# Minibinder design against a Caballeronia sordidicola mobile element protein

Target, mobile element protein from Caballeronia sordidicola: MSGTHITDRQVHLYMTKRKDHTQEVAAAKAGMSVRTARRVPGLNRAAIHDLATGRFIDEKVAVLIAGPCGTGKSHLAHALGHAAARQGHDVLFSTQSHLLASLRSAAAVGTYDRRFQYLAKLPLLIIDDFGLKPLRSPDDEDFHDLIAERYERAATILTSNLLRGAPRNRFNAGYIFMRGPFRRGPPVLQV

Starting minibinder: MEEEEDRNIYIIIILGRFTPKVIIFDSDGNVLSVELKSSDFESFEEFLEEVDKLVDEFEERIR

A model of the two together, with the target as the first chain:
């Protein structure tokens, strides 16, 4: 059975059937190969159930999803985004680069503050390819300001190909989220 | 020793609370889930070192 490109509906059906069936049977019922099904992330429902409920959105927390390139991180992030949309939340999915380009475009036509406030107030913002390359001024300041405004006020999902061995400057803008749970003083925001 | 087959490992870190959660799983359905205390770590760097240890433990478990 060929399953080179699968739809969100096929993934949803597979996950639903996986509750009561083996991987092989669930994949067949969803119209995908077992090899394709093995690449669907988050298959152990009990371990990820709290994320699927959308409670993290109400708690206004950040979620970082890391793993190798091409491994379905964006697919998991999109599945969580679709679940949030079904619950009635406004959701935006964007890459880090596209997000920052949209702020640049808004600045060029004099609507930067409107675009920034829209991004800051979204109940769920999903940022793909976080920390892939170091940011340079003013992008680092813009991204930092956005993340700082969202901190404890709105939920953010970040996906990254780089966790282990990554240069620390790739995560500088994201450190605001990480500093929040640690006992070294309040988060330090560079404004 | 033969080269190990590629194994996709995913890490989910849930932040913005005093008890960050780390969920490590693979495409075969193996899972390690740990709640940590933020007060046990002085910095993000120290926290990431613990996550790396958890990933190593996970990889040993699934061999």
């Amino acid at each position: 059975m060929s399953g080179t490109h699968i739809t969100d509906r096929q993934v949803h059906l597979y996950m639903t059937k996986r509750k009561d069936h083996t991987q092989e049977v669930a994949a067949a019922k969803a119209g995908m190969s077992v090899r394709t099904a093995r690449r669907v992330p988050g298959l152990n429902r009990a371990a990820i159930h709290d994320l699927a409920t959308g409670r993290f959105i109400d708690e206004k927390v950040a979620v970082l999803i890391a793993g190798p390139c091409g491994t379905g991180k964006s697919h998991l992030a999109h599945a969580l985004g679709h679940a949030a949309a079904r619950q009635g939340h406004d959701v935006l999915f964007s890459t880090q680069s596209h997000l920052l380009a949209s702020l640049r475009s808004a600045a060029a036509v004099g609507t930067y503050d409107r675009r920034f406030q829209y991004l800051a107030k979204l109940p769920l913002l999903i940022i793909d390819d976080f920390g892939l390359k170091p940011l340079r001024s003013p992008d680092d300041e813009d991204f930092h300001d956005l993340i700082a405004e969202r901190y404890e006020r709105a939920a953010t999902i970040l996906t990254s190909n780089l966790l282990r061995g990554a240069p620390r400057n790739r995560f500088n803008a994201g450190y605001i989220f990480m500093r929040g749970p640690f006992r070294r003083g309040p988060p330090v925001l560079q404004v | 020793m033969e080269e190990e087959e590629d194994r996709n490992i995913y890490i989910i870190i849930i932040l913005g609370r005093f008890t960050p959660k780390v969920i490590i799983f693979d495409s075969d359905g193996n899972v390690l889930s740990v709640e940590l205390k933020s007060s046990d770590f002085e910095s993000f760097e120290e926290f990431l070192e613990e996550v790396d240890k958890l990933v190593d433990e996970f990889e040993e478990r699934i061999r």

Every structure and every effect on binding described here was predicted by computation, and none was measured.

## 1. R17V/D52Q

Making R17V/D52Q in the starting binder was predicted to be deleterious. D52, on the binder's helix, had formed a salt bridge with the target's R164, which neutral glutamine only grazed. Loop position 17 made little contact with either side chain. The lost charge pair may have mattered, but two residues changed and the pose moved. The starting design remained the parent.

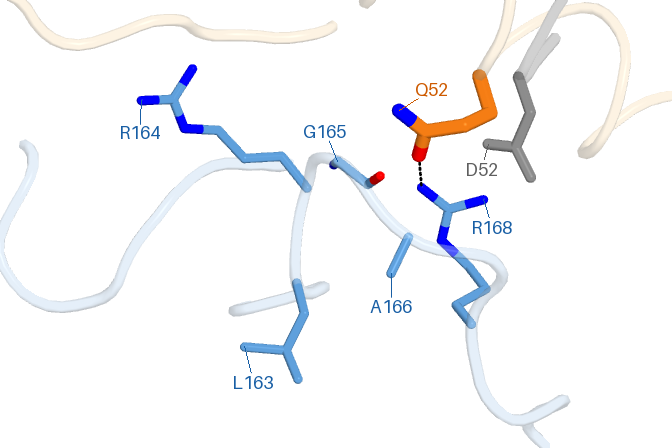
D52Q near the target's L163, R164 and R168, with the old side chain gray, the new one orange and target residues blue. Here and below, any dashes link polar atoms that lie close in one sampled model; only those that persist from model to model count as bonds in the text.

## 2. V51Y

V51Y was expected to give a weaker binder and was dropped. On the helix, valine had only brushed the target's L163, whereas tyrosine hydrogen-bonded to that residue's backbone and lay against P167. However, the binder shifted, and its Y10 left the target's P41. The larger ring may have been accommodated at the expense of the overall fit.

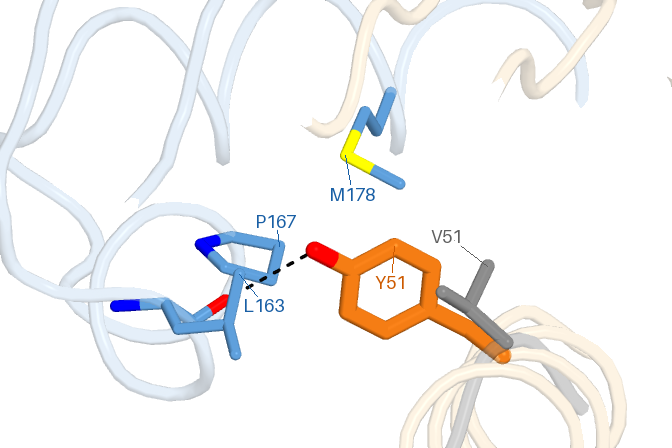
V51Y with the target's L163, P167 and M178.

## 3. I11V/D52T

I11V/D52T was predicted to be beneficial and became the parent. Position 11, on the binder's first strand, kept its backbone hydrogen bond to the target's A66, while the shorter side chain traded target L163 for L162 and F171. Threonine at 52 gave up the bridge to the target's R164 and rested against P167, R168 and R170. That bridge was evidently dispensable in the new pose, though neither change can be credited alone.

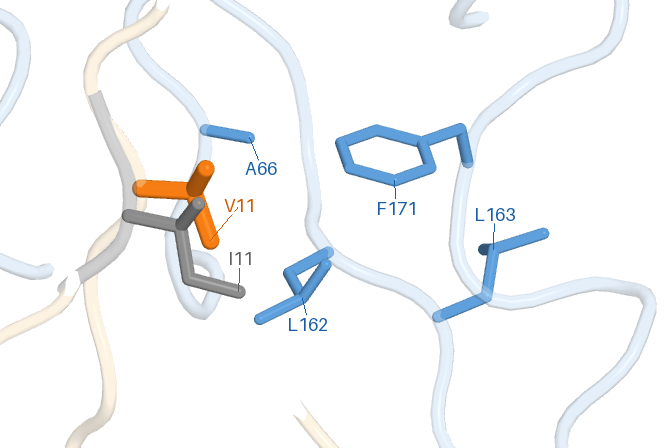
I11V with the target's A66, L162, L163 and F171.

## 4. I9E/D26A/S39N

I9E/D26A/S39N was expected to be a much weaker binder, so the parent stood. I9, on the first strand, had contacted the target's L162, but glutamate merely skimmed T71. Position 26 on the second strand had no stable contact before or after, and loop position 39 lost a faint one with target R183. Replacing a hydrophobic contact with a charge was one plausible cost among the three changes.

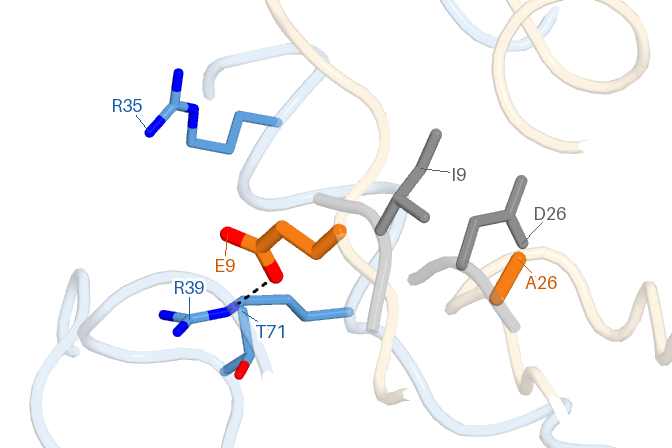
I9E and D26A with the target's R35, R39 and T71, the old binder superposed on the new pose.

## 5. E42D

The conservative change E42D was predicted to be beneficial and was carried forward. In the loop before the binder's helix, glutamate had bridged the target's R183 and R184, while aspartate bridged only R183. A shorter acid has less flexibility to lose on binding, but the contacts themselves did not explain the gain.

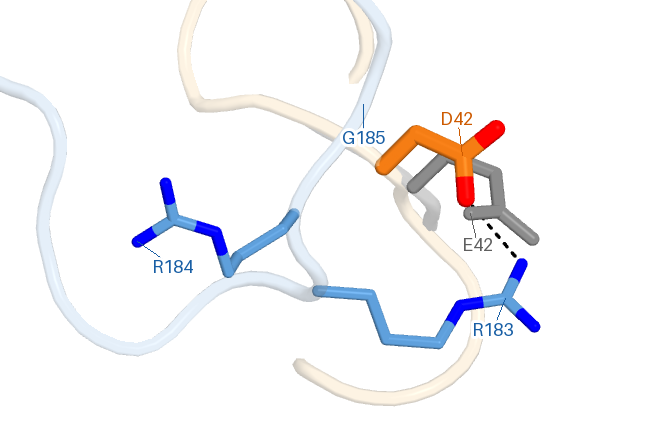
E42D with the target's R183, R184 and G185.

## 6. Y10M

With Y10M, the design was expected to be a stronger binder, and it became the parent. On the first strand, tyrosine had lain against the target's P41, G67 and P68. In a shifted pose, methionine reached I65, T71, G72 and K73 instead. A flexible, unbranched side chain probably fitted this site between target strand and helix better than a rigid ring.

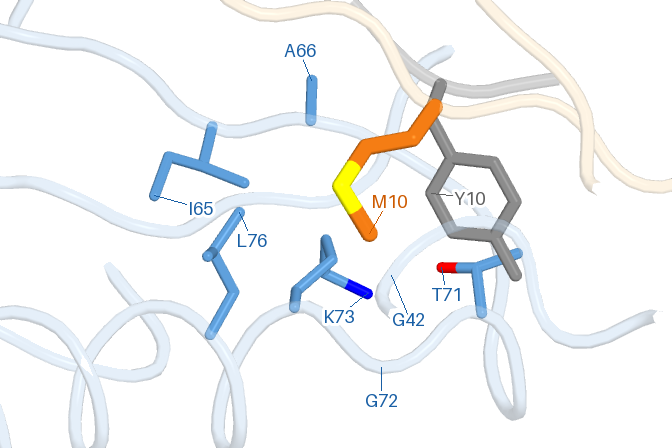
Y10M with the target's I65, T71, G72, K73 and L76.

## 7. L15I/T52D

L15I/T52D was predicted to be deleterious and was set aside. Just past the first strand, isoleucine kept the backbone bond to the target's A62, but exchanged leucine's packing with A62, F177 and M178 for contact with P181. T52 had no stable contact in this parent, and aspartate gained a salt bridge to target R168. That bridge may not have offset a poorer fit of the β-branched residue at 15.

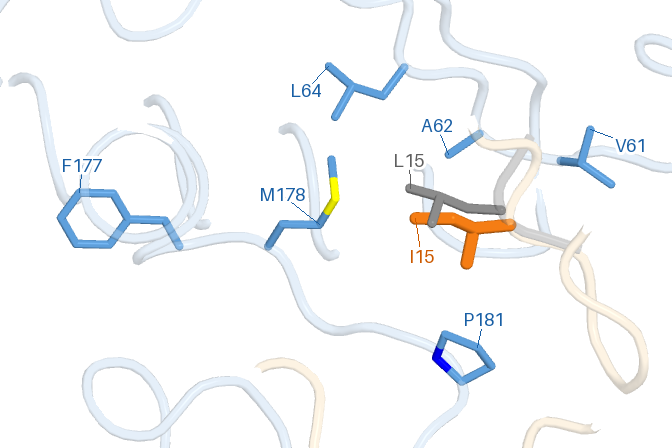
L15I with the target's A62, F177, M178 and P181.

## 8. I9Q/S38A

The prediction for I9Q/S38A was strongly deleterious, leaving the parent unchanged. Isoleucine and glutamine at 9 both made only glancing contacts around the target's P68 and T71. In the binder's loop, alanine at 38 kept serine's contact with target P181 and added F182. Binder S27 lost target P41, but these small differences did not account for so large an effect.

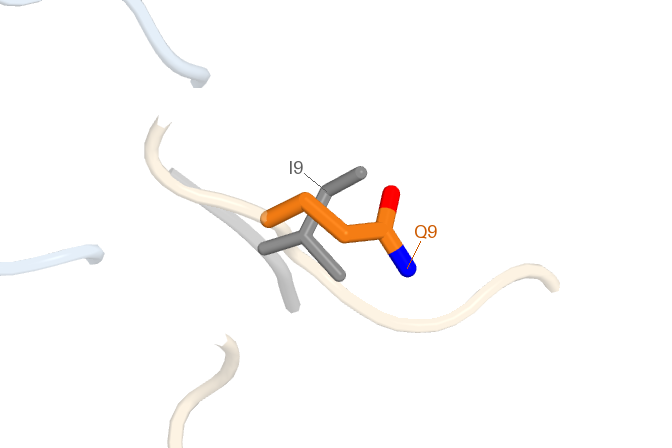
I9Q, with the old binder superposed on the new pose and no target residue near enough to draw.

## 9. L15R/E59H

L15R/E59H was expected to bind far more weakly and was not kept. Arginine at 15 preserved the backbone bond to the target's A62 and added a hydrogen bond to the M178 backbone, but lost leucine's packing with A62 and F177. Near the end of the binder's helix, histidine gave up E59's salt bridge to target R164. Both changes made the binder less negative against an arginine-rich surface, and either could have hurt.

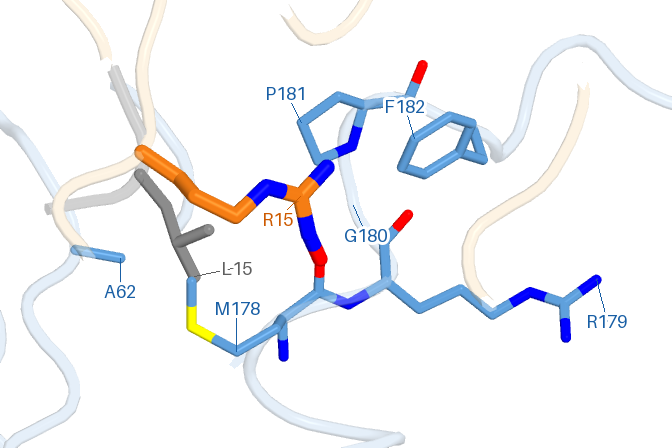
L15R with the target's A62, M178, P181 and F182, the old binder superposed on the new pose.

## 10. N8I/I9Q/V55I

N8I/I9Q/V55I was expected to be a stronger binder and took over as the parent. Loop residue 8 lost its contacts with the target's P41 and T71. Q9 took up both, replacing isoleucine's light touches and hydrogen-bonding to the backbones of target G42 and T71. On the helix, V55 had lacked a stable contact, whereas the longer isoleucine reached target R170 and F171. Binder D6 also gained a bridge to R170.

I9Q had fared very differently alongside S38A, so the accompanying changes mattered, and no single one can take the credit.

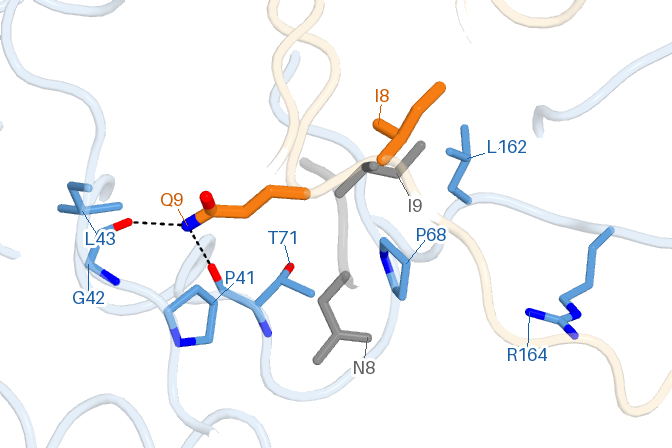
I9Q and N8I with the target's P41, G42, P68, T71 and L162.

## 11. F47Y

F47Y was predicted to be deleterious, and phenylalanine was retained. Both rings at this helix position met the target's F182, but in the variant the binder's F41 lost its own contact with F182. The added hydroxyl may have disturbed the aromatic cluster around that residue.

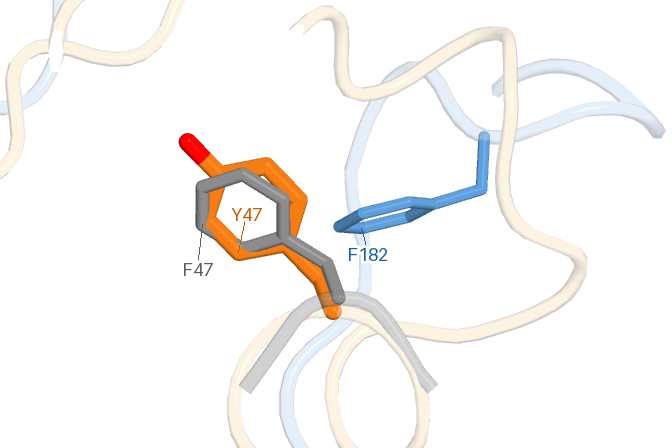
F47Y with the target's F182.

## 12. V11T/S38A

A much weaker binder was expected from V11T/S38A, which was discarded. Threonine kept the strand's bond to the target's A66 but moved from L162 to L163, putting a hydroxyl in hydrophobic surroundings. Alanine could not make the hydrogen bond that S38 formed with the target's P181 backbone in this parent. The pose shifted, and binder D6 lost its bridge to target R170. Both variants containing S38A fared badly, which casts suspicion on it, although it was never tested alone.

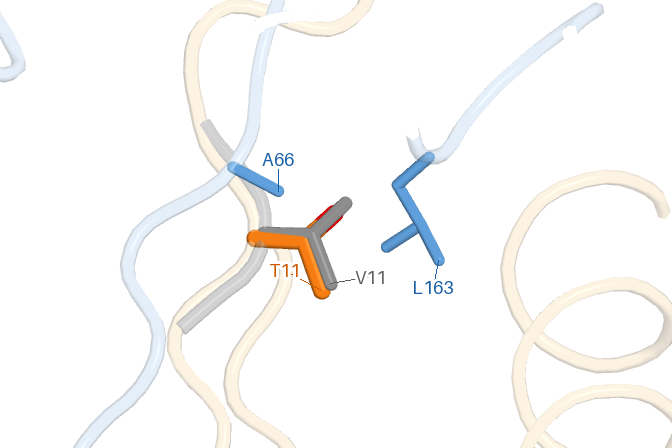
V11T with the target's A66 and L163, the old binder superposed on the new pose.

## 13. E3L/I13G/G29Q

E3L/I13G/G29Q was predicted to be severely deleterious, and the parent was kept. The variant could not be placed reliably on the target, so its contacts are unknown. In the parent, E3 had no stable contact and G29, on the third strand, only grazed the target's N44. I13, however, paired its backbone with target L64 and packed against L64 and F171. Glycine removes that side chain and favors strands poorly, making I13G the likeliest cause.

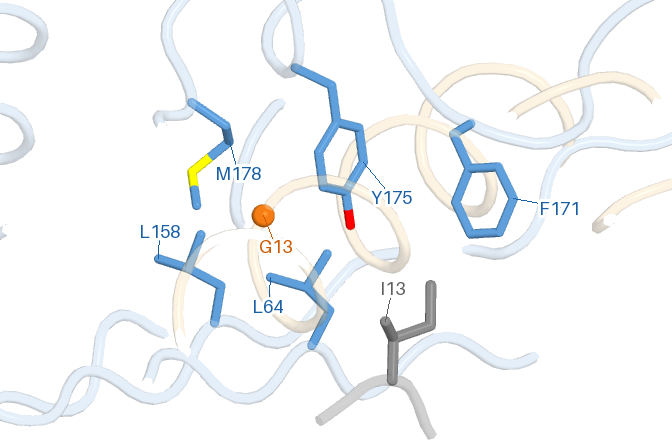
I13G with the target's L64, F171, Y175 and M178, the variant superposed on the parent's pose.

## 14. F44I/L48R

F44I/L48R was expected to be a weaker binder and went no further. On the helix, F44 had spanned the target's L64, Y175, M178 and F182, of which isoleucine kept only M178. L48 had met target F171 and Y175, but arginine kept only F171. Together the changes probably left this hydrophobic patch less well covered.

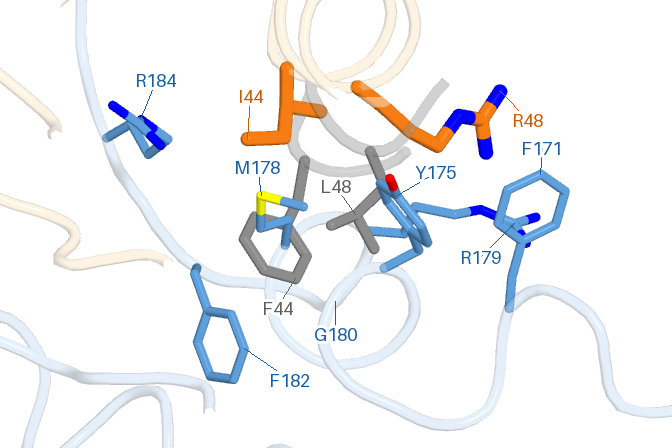
F44I and L48R with the target's F171, Y175, M178 and F182.

## 15. I13V/G29W/S39V

For I13V/G29W/S39V the predicted effect was strongly deleterious, and the parent stayed. Valine preserved the backbone bond to the target's L64 but lost isoleucine's packing against L64 and F171. Tryptophan at 29 gained almost nothing, and valine at 39 lost a faint contact with target R183. As with I13G, shortening residue 13 is a plausible cause, but both variants also replaced G29, so the effects cannot be separated.

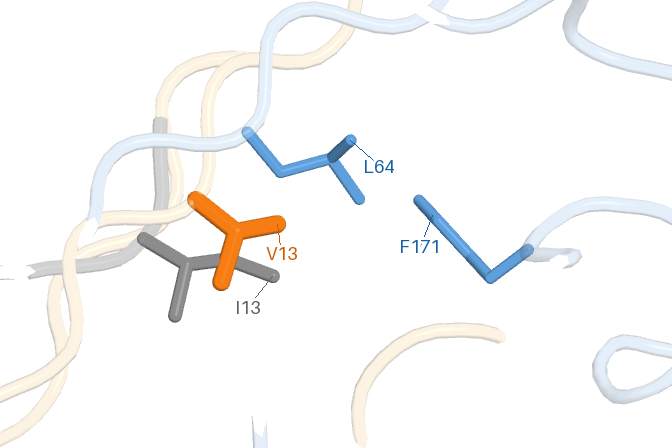
I13V with the target's L64 and F171.

## 16. E59W

E59W on its own was expected to give a far weaker binder and was not adopted. The helix glutamate had bridged the target's R170, whereas tryptophan found no stable partner. Binder D6 and V11 also lost contacts. Together with the variant containing E59H, this suggested that an acid here helps anchor the helix to the target's arginines.

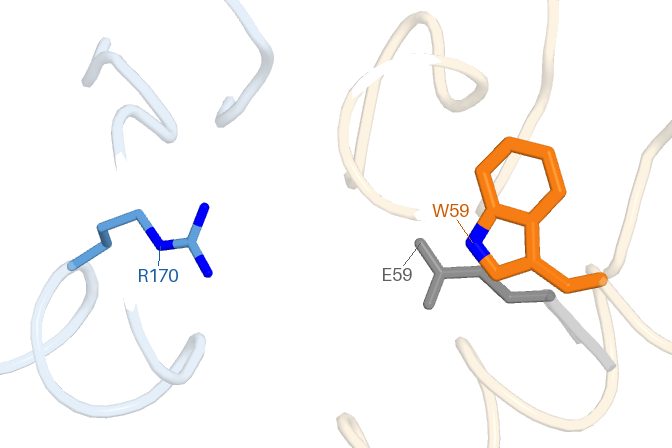
E59W with the target's R170.

## The final design

The best design was variant 10, carrying N8I/I9Q/Y10M/I11V/E42D/D52T/V55I. It was expected to be a far stronger binder than the starting design, and its interface was predicted with confidence.

Final sequence: MEEEEDRIQMVIIILGRFTPKVIIFDSDGNVLSVELKSSDFDSFEEFLEEVTKLIDEFEERIR

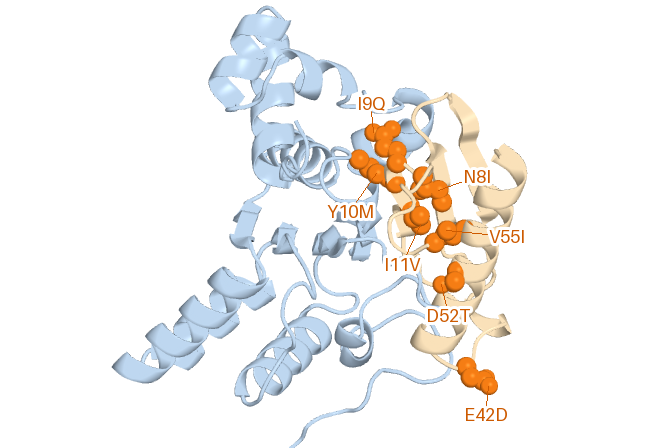
The final complex, with the target pale blue, the binder pale orange and side chains that differ from the start as orange spheres.

## What the target wants

The predictions favor a binder strand paired along the target's strand, with backbone bonds from binder 11, 13 and 15 to target A66, L64 and A62. The preferred side chains there were hydrophobic: flexible methionine at 10, valine at 11, isoleucine at 13 and leucine at 15, with I12 and I14 against the target's L51. Glutamine at 9 could bond to the target's backbone at G42 and T71, but was favored only alongside I8 and I55.

They also favor covering the target's F171, Y175, M178 and F182 with nonpolar residues: phenylalanines at binder 41, 44 and 47, leucine at 48, compact valine at 51 and isoleucine at 55. Around this patch, binder acids D6, D42, D56 and E59 met the target's R164, R170, R183 and R184, while S38 bonded to the backbone of target P181. Position 52 did not need a charge.

The predictions argue against removing the acid at binder position 59 or placing tyrosine at 47 or 51. Less certainly, because these changes came with others, they disfavor shrinking 13 or 44, losing S38, and putting polar or charged side chains at 11, 15 or 48.